User: The target is the mercuric resistance operon regulatory protein from Alphaproteobacteria.

Target sequence: MIAIGEASRRSGVGIETIRYYEREGVVPRPVRAANNRRLYSEDDVGRLRFLKRCRDLGFPLADAKALLELSHRDDDECQSVKTIAERHTAKVREKIEELQRLEAALAELTRNCSDGNVSCPMLNRLSR

Starting nanobody, numbered sequentially along the chain: EVQLVESGGGLVQAGGSLRLSCVASGIKRKSRQMAWYRQPPGNERDWVATIYGSKTYYADSVKGRFTVSRDNAKNTLYLQMNSLEPEDTATYYCWDNLRLIWGQGTLVTVSS

Structure prediction before any mutation:
């Protein structure tokens, strides 16, 4: 078993985020060594890494926890996993469309910025 | 469906002993890491003991008094509790670290 610093390094989850997950019941309170030090197994690190990967894909923490719990069941919960993933994929697609519209708006604002102007249309719009 | 069922709790006088059992049912793959946790009345659930492969780990408050063991053939985790104190009064929970599941708990009451 390894200490929290090494668990953080191997999982990519920050130390304070690991402590937060423990407090919120996302993960159980850890095994303790003498001097009350937190200890983590390879399975504990793998769980933290799985949560990190889900969060990097944009899943809310509640969905990341649900996916984690489903991924470790002996029974096949594949339909529940598919439902969560498809819902999130739809949200990601909506965000892509939104970002594409933002890109076009910024390009238009940049074209509208003429030499010699005393006020910037982009700054005026963002200030509103 | 995998389930954990604890048993062996009850009322015991200080200085006494109890043996808790946690039977896992519906498992296809054995967990390498199992643990006991306890929740004293009005308090948070705290770690008690862990078995990880052949290694055991204990909270300082129970070291020397409690022994965690398992029988893989019976899919059973045990907690032998000796020299019980009133401070050991709690609901004891079994934890499967592979499947991220809890048992329903078994109440241990230690009277003075």
């Amino acid at each position: 078993m390894i200490a929290i610093g090494e668990a953080s390094r191997r999982s990519g989850v920050g130390i304070e985020t690991i402590r937060y997950y423990e407090r919120e019941g996302v993960v159980p309170r850890p095994v303790r060594a003498a001097n009350n030090r937190r200890l983590y197994s390879e399975d504990d690190v793998g769980r933290l890494r799985f949560l990190k990967r889900c969060r990097d894909l944009g899943f809310p923490l509640a969905d990341a926890k649900a996916l984690l719990e489903l991924s470790h069941r002996d029974d096949d919960e594949c339909q529940s996993v598919k439902t969560i993933a498809e819902r999130h994929t739809a949200k990601v697609r909506e965000k892509i469309e939104e970002l594409q519209r933002l890109e076009a708006a910024l390009a238009e604002l940049t074209r509208n910025c003429s030499d010699g102007n005393v006020s910037c249309p982009m700054l005026n719009r963002l200030s509103r | 469906e995998v389930q954990l069922v604890e048993s062996g709790g009850g009322l015991v006088q200080a200085g006494g002993s109890l043996r808790l059992s946690c039977v896992a049912s519906g498992i296809k793959r054995k967990s390498r890491q199992m643990a006991w946790y306890r929740q004293p009345p009005g308090n948070e659930r705290d770690w008690v003991a862990t078995i990880y492969g052949s290694k055991t780990y204990y909270a300082d408050s129970v070291k020397g008094r409690f022994t965690v063991s398992r029988d893989n053939a019976k899919n059973t985790l045990y907690l032998q509790m000796n020299s019980l104190e009133p401070e050991d009064t709690a609901t004891y929970y079994c934890w499967d670290n592979l499947r991220l599941i809890w048992g329903q708990g078994t109440l241990v009451t230690v009277s003075s």

Expert: All structures and binding outcomes here are predicted by computation rather than measured in a laboratory.

User: With the starting nanobody as the reference, what does swapping its tyrosine 52 to proline do?

Expert: It is predicted to destabilize the complex severely. Tyr52, in CDR2, rests against the target's Met1 and Ser41, whereas the proline variant has no reliable bound arrangement. Proline removes the aromatic ring and constrains the backbone, and either could be responsible.

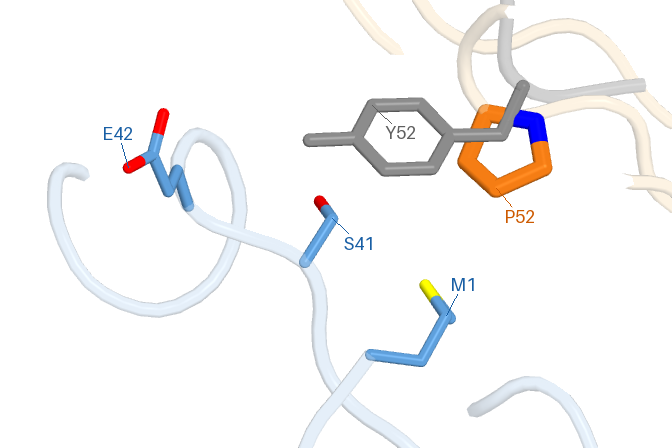
Tyrosine 52 to proline, with the old side chain gray, the new one orange, and target Met1, Ser41 and Glu42 blue. These views use one predicted model apiece and draw its polar contacts as dashes; some don't hold up in repeat predictions, and the text doesn't count them.

User: What about tryptophan 95 to valine, in CDR3?

Expert: This scores below the reference. Tryptophan lies against target Pro28, while valine, probably too short, makes no lasting contact. The binder's Leu100 picks up Pro28 but its Tyr37 loses it, and its Leu98 trades a backbone hydrogen bond to target His72 for packing.

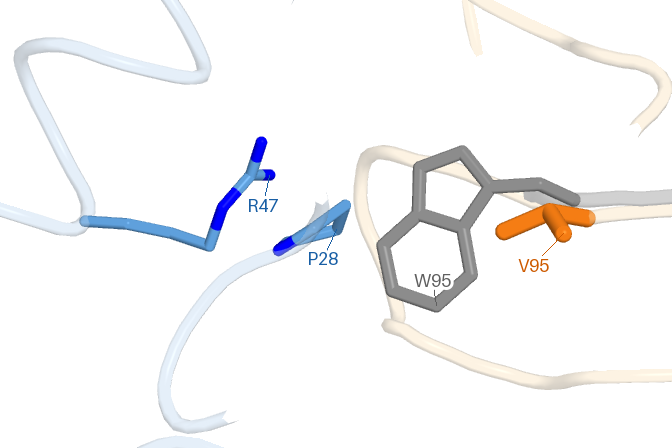
Tryptophan 95 to valine, with target Pro28 and Arg47.

User: And glutamine 33 to tyrosine, in CDR1?

Expert: It ranks far lower. Glutamine hydrogen-bonds to target Ser41, and with tyrosine the nanobody cannot be placed confidently. A rigid ring may be too bulky for this polar spot.

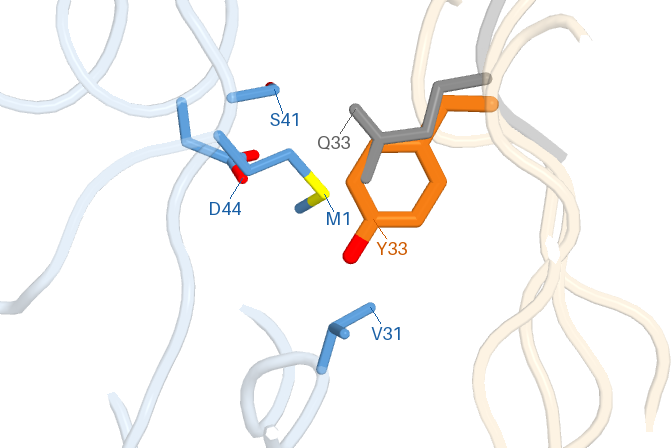
Glutamine 33 to tyrosine, with target Met1, Val31, Ser41 and Asp44.

User: How does tyrosine 52 to phenylalanine fare?

Expert: It ranks about level, so the reference stays. The ring still meets target Met1, though the Ser41 contact goes, as does the backbone hydrogen bond from binder Leu98 to target His72. The hydroxyl appears to add little.

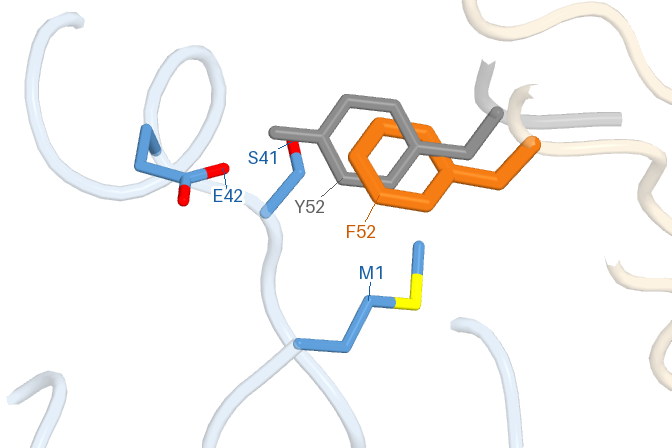
Tyrosine 52 to phenylalanine, with target Met1, Ser41 and Glu42.

User: What happens with leucine 98 to valine, in CDR3?

Expert: It outperforms the reference in silico and takes its place. Leucine's backbone hydrogen bond to target His72 gives way to glancing contacts with Asp43 and His72, while the binder's Arg32 gains a salt bridge to target Asp43. The benefit may be indirect, with the shorter side chain letting these opposite charges pair.

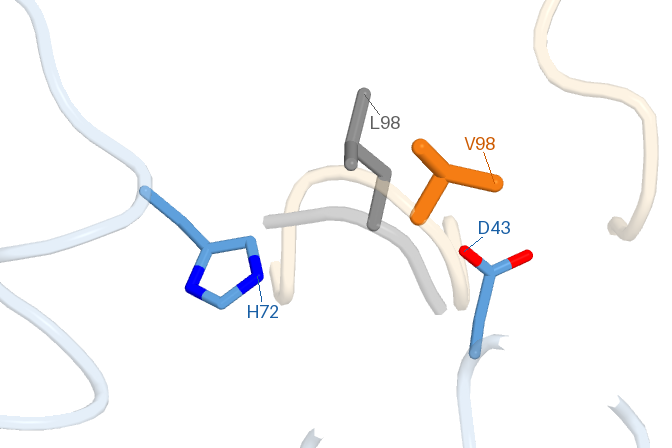
Leucine 98 to valine, with target Asp43 and His72.

User: With Val98 in place, what does the binder's arginine 32 to serine do?

Expert: The design ranks lower. Serine, short and uncharged, only grazes target Asp43 from this CDR1 position. That supports the idea that arginine's salt bridge contributes to this reference.

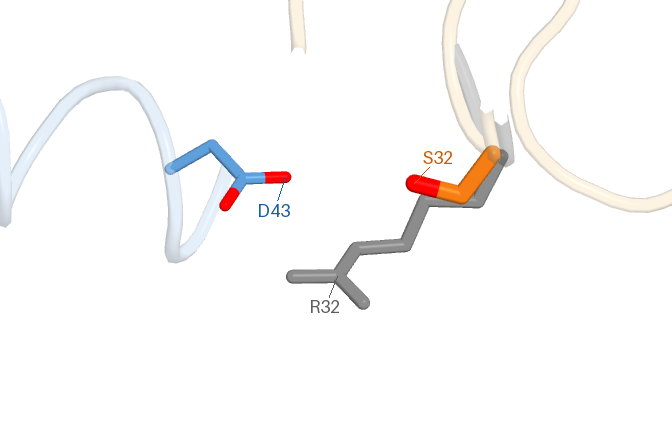
Binder arginine 32 to serine, with target Asp43.

User: What about tryptophan 95 to tyrosine?

Expert: It scores on a par with the reference, which keeps tryptophan. Both rings lie against target Pro28. Aromatic faces pack well against proline, which may explain why either serves.

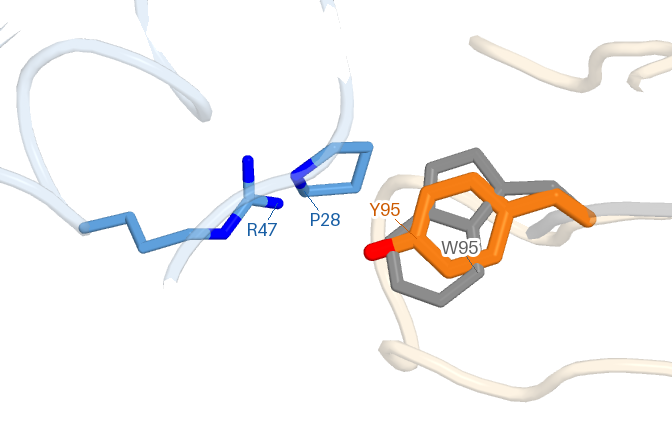
Tryptophan 95 to tyrosine, with target Pro28 and Arg47.

User: And asparagine 97 to glycine, in CDR3?

Expert: This underperforms by a wide margin in silico. The backbone hydrogen bond to target Arg47 survives, and binder Trp95 gains contact with that arginine, but the side-chain hydrogen bond to target Asp44 disappears. That loss, perhaps together with a floppier loop, is the likely cost.

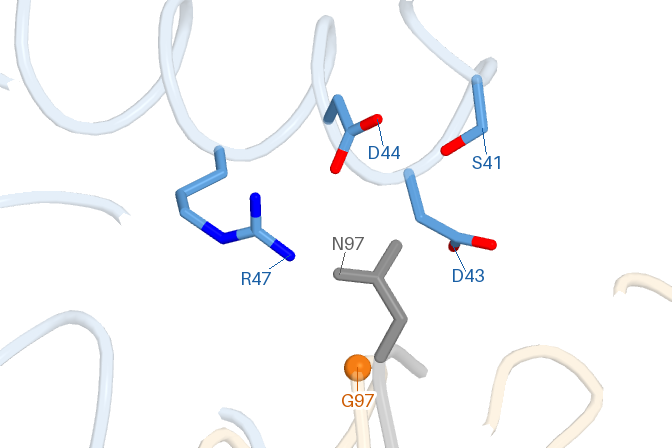
Asparagine 97 to glycine, with target Asp44 and Arg47.

User: How does tryptophan 95 to valine do now that Val98 is present?

Expert: It scores far below the reference. Without the ring against target Pro28, no dependable binding mode emerges. Valine thus falls short in both backgrounds while tyrosine is tolerated, suggesting a need for a broad aromatic surface.

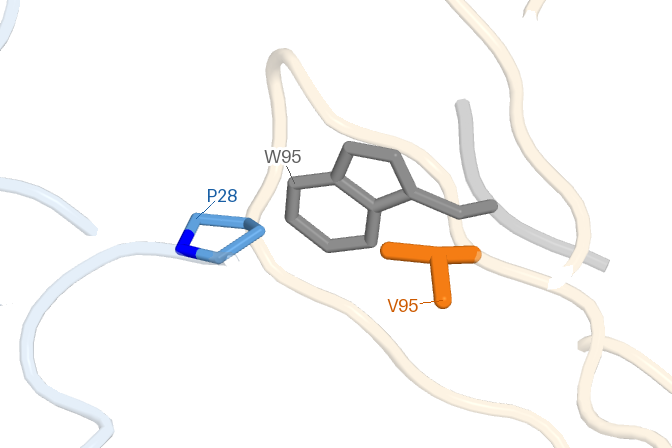
Tryptophan 95 to valine, with target Pro28.

User: What does asparagine 97 to tyrosine do?

Expert: The swap is predicted to destabilize the complex greatly. Asn97 hydrogen-bonds to target Asp44 and, through its backbone, Arg47, but the variant's placement is uncertain. The ring probably cannot fit where the small amide does.

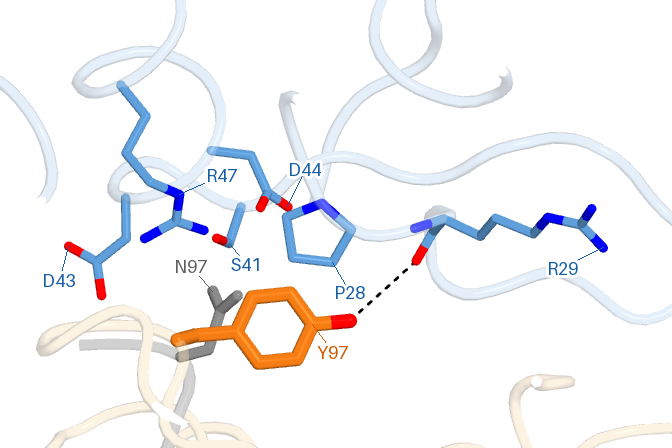
Asparagine 97 to tyrosine, with target Pro28, Ser41, Asp44 and Arg47.

User: And asparagine 97 to arginine?

Expert: It ranks far lower, with no convincing interface to replace asparagine's bonds. Arginine could in principle pair with target Asp44, but it is much longer and may be repelled by target Arg47.

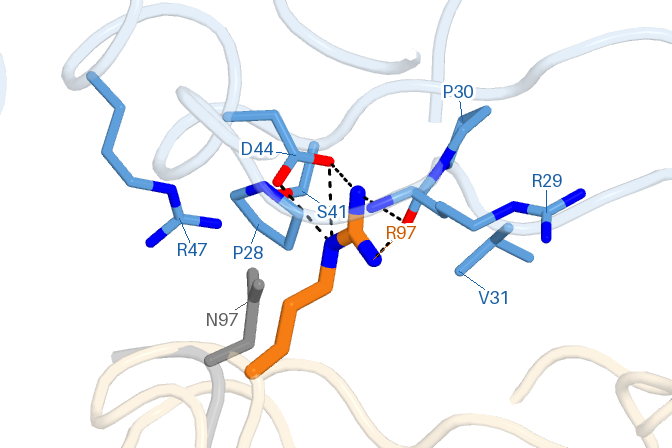
Asparagine 97 to arginine, with target Pro28, Ser41, Asp44 and Arg47.

User: What comes of leucine 100 to aspartate, in CDR3?

Expert: It underperforms heavily in silico. Leucine nestles against the target's Arg47, Leu68 and His72, while the aspartate variant finds no reliable fit. Burying a charge beside Leu68 and giving up nonpolar packing plausibly outweigh any attraction to Arg47.

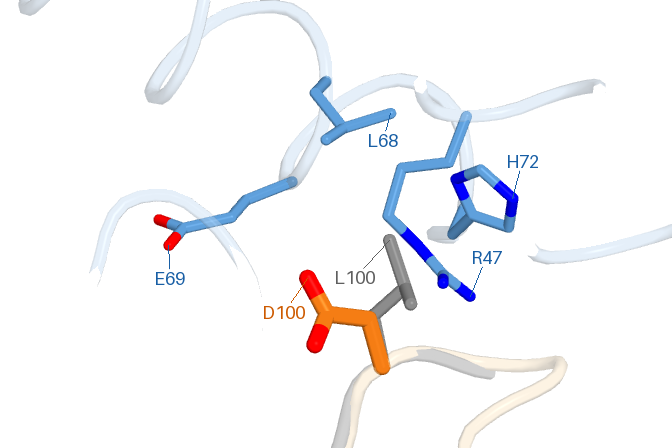
Leucine 100 to aspartate, overlaid on the reference's pose, with target Arg47, Leu68, Glu69 and His72.

User: How does tyrosine 52 to phenylalanine fare alongside Val98?

Expert: The ranking is essentially unchanged, and tyrosine stays. Here phenylalanine keeps the contacts with both target Met1 and Ser41, again suggesting that the hydroxyl is dispensable.

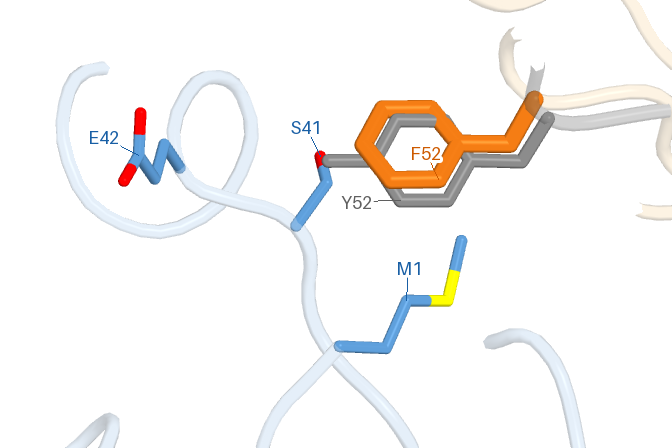
Tyrosine 52 to phenylalanine, with target Met1, Ser41 and Glu42.

User: What about arginine 99 to glutamine, in CDR3?

Expert: This scores above the reference and is carried forward with Val98. Arg99 forms a salt bridge with target Asp74 in the starting design, but only brushes target His72 once Val98 is present. Glutamine lightly touches His72 and Arg73, and binder Tyr37 gains packing against target Arg29. Removing a positive charge near Arg73 might help, though these faint contacts do not clearly explain the gain.

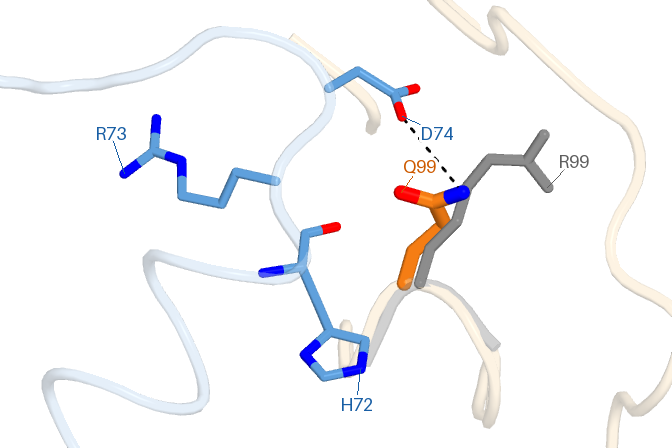
Arginine 99 to glutamine, with target His72, Arg73 and Asp74.

User: And glutamine 33 to arginine?

Expert: Arginine is predicted to destabilize the complex sharply. The reference has a hydrogen bond from here to target Ser41, while the variant has no trustworthy placement. As with tyrosine, a larger side chain may overfill the site.

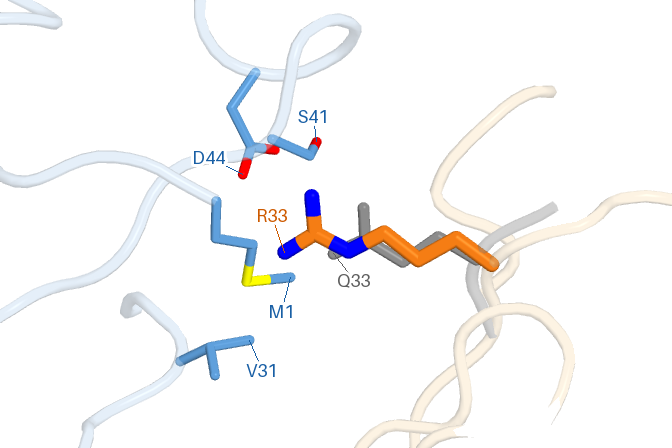
Glutamine 33 to arginine, overlaid on the reference's pose, with target Met1, Val31, Ser41 and Asp44.

User: What does tyrosine 52 to histidine do?

Expert: It scores about the same and is not kept. The smaller ring only skims target Met1 and Ser41, so close packing there seems unnecessary. Proline's penalty may therefore owe more to its effect on the backbone.

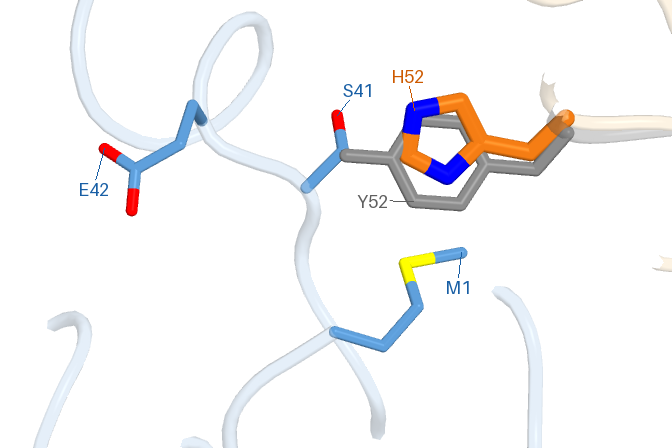
Tyrosine 52 to histidine, with target Met1, Ser41 and Glu42.

User: How does the trial of leucine 100 to tyrosine turn out?

Expert: Tyrosine is predicted to stabilize the complex, and it joins Val98 and Gln99 in the reference. It keeps leucine's contacts with target Arg47, Leu68 and His72 and also reaches Pro28 and Glu69. Binder Val98 gains a backbone hydrogen bond to target Arg47. The larger, uncharged ring appears to fill this partly nonpolar patch more completely.

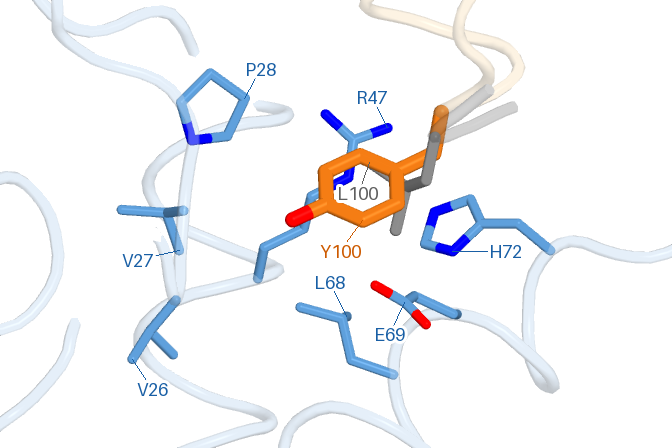
Leucine 100 to tyrosine, with target Pro28, Arg47, Leu68, Glu69 and His72.

User: With Tyr100 present, what does asparagine 97 to arginine do?

Expert: It ranks far lower, leaving the reference as it is. Asparagine's side chain now hydrogen-bonds to both target Asp44 and Arg47, alongside its backbone bond to Arg47. Arginine again yields no credible bound structure, probably because it cannot mimic a compact amide that both donates and accepts hydrogen bonds.

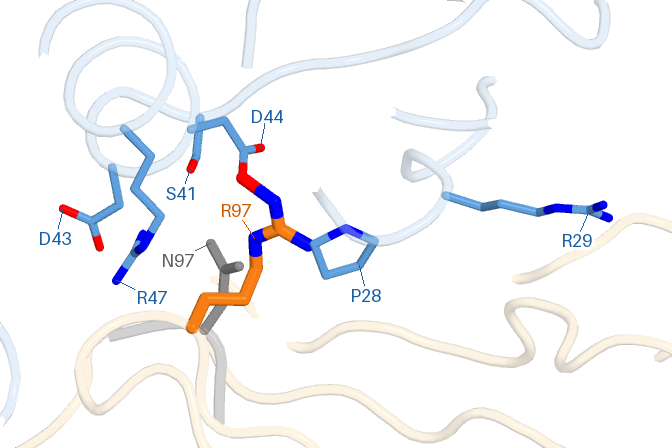
Asparagine 97 to arginine, with target Pro28, Ser41, Asp44 and Arg47.

User: Which design is best overall?

Expert: The one combining leucine 98 to valine, arginine 99 to glutamine and leucine 100 to tyrosine. It ranks far higher than the start, and its interface is predicted with confidence.

Final nanobody: EVQLVESGGGLVQAGGSLRLSCVASGIKRKSRQMAWYRQPPGNERDWVATIYGSKTYYADSVKGRFTVSRDNAKNTLYLQMNSLEPEDTATYYCWDNVQYIWGQGTLVTVSS

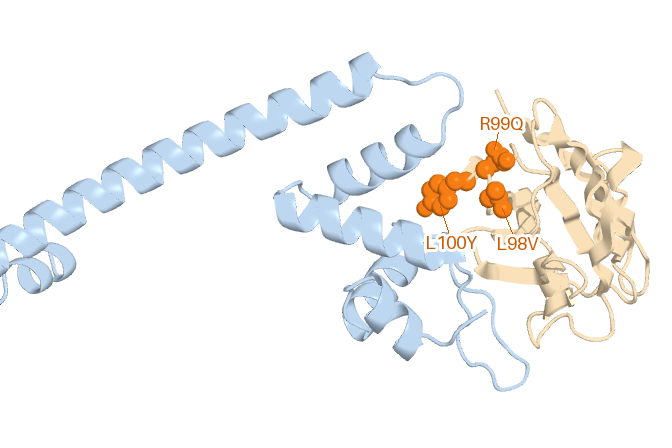
The whole final complex, with the target pale blue, the binder pale orange, and its Val98, Gln99 and Tyr100 side chains as orange spheres.

User: What does this target want from a binder?

Expert: The predictions favor neutral amides at two demanding binder positions: Gln33 facing target Ser41, and Asn97 bonding to target Asp44 and Arg47. They also favor tryptophan or tyrosine at 95 against target Pro28, and tyrosine at 100 spanning the target's Pro28, Arg47 and helical Leu68, Glu69 and His72. Valine at 98 and glutamine at 99 are preferred, perhaps for indirect reasons. Binder position 52 accepts tyrosine, phenylalanine or histidine. At binder position 32, arginine ranks above serine, although its salt bridge is not among the final contacts.

The modelled interface also draws on positions these trials leave untested. In the binder's framework, Tyr37 and Trp102 cover target Pro28, Glu44 and Asp46 pair with target Arg29, and Trp47 meets target Val31 and Arg32. In CDR2, Thr50 and Tyr57 also lie against target Val31.

The predictions argue against proline at binder position 52, tyrosine or arginine at 33 and 97, glycine at 97, valine at 95 and aspartate at 100.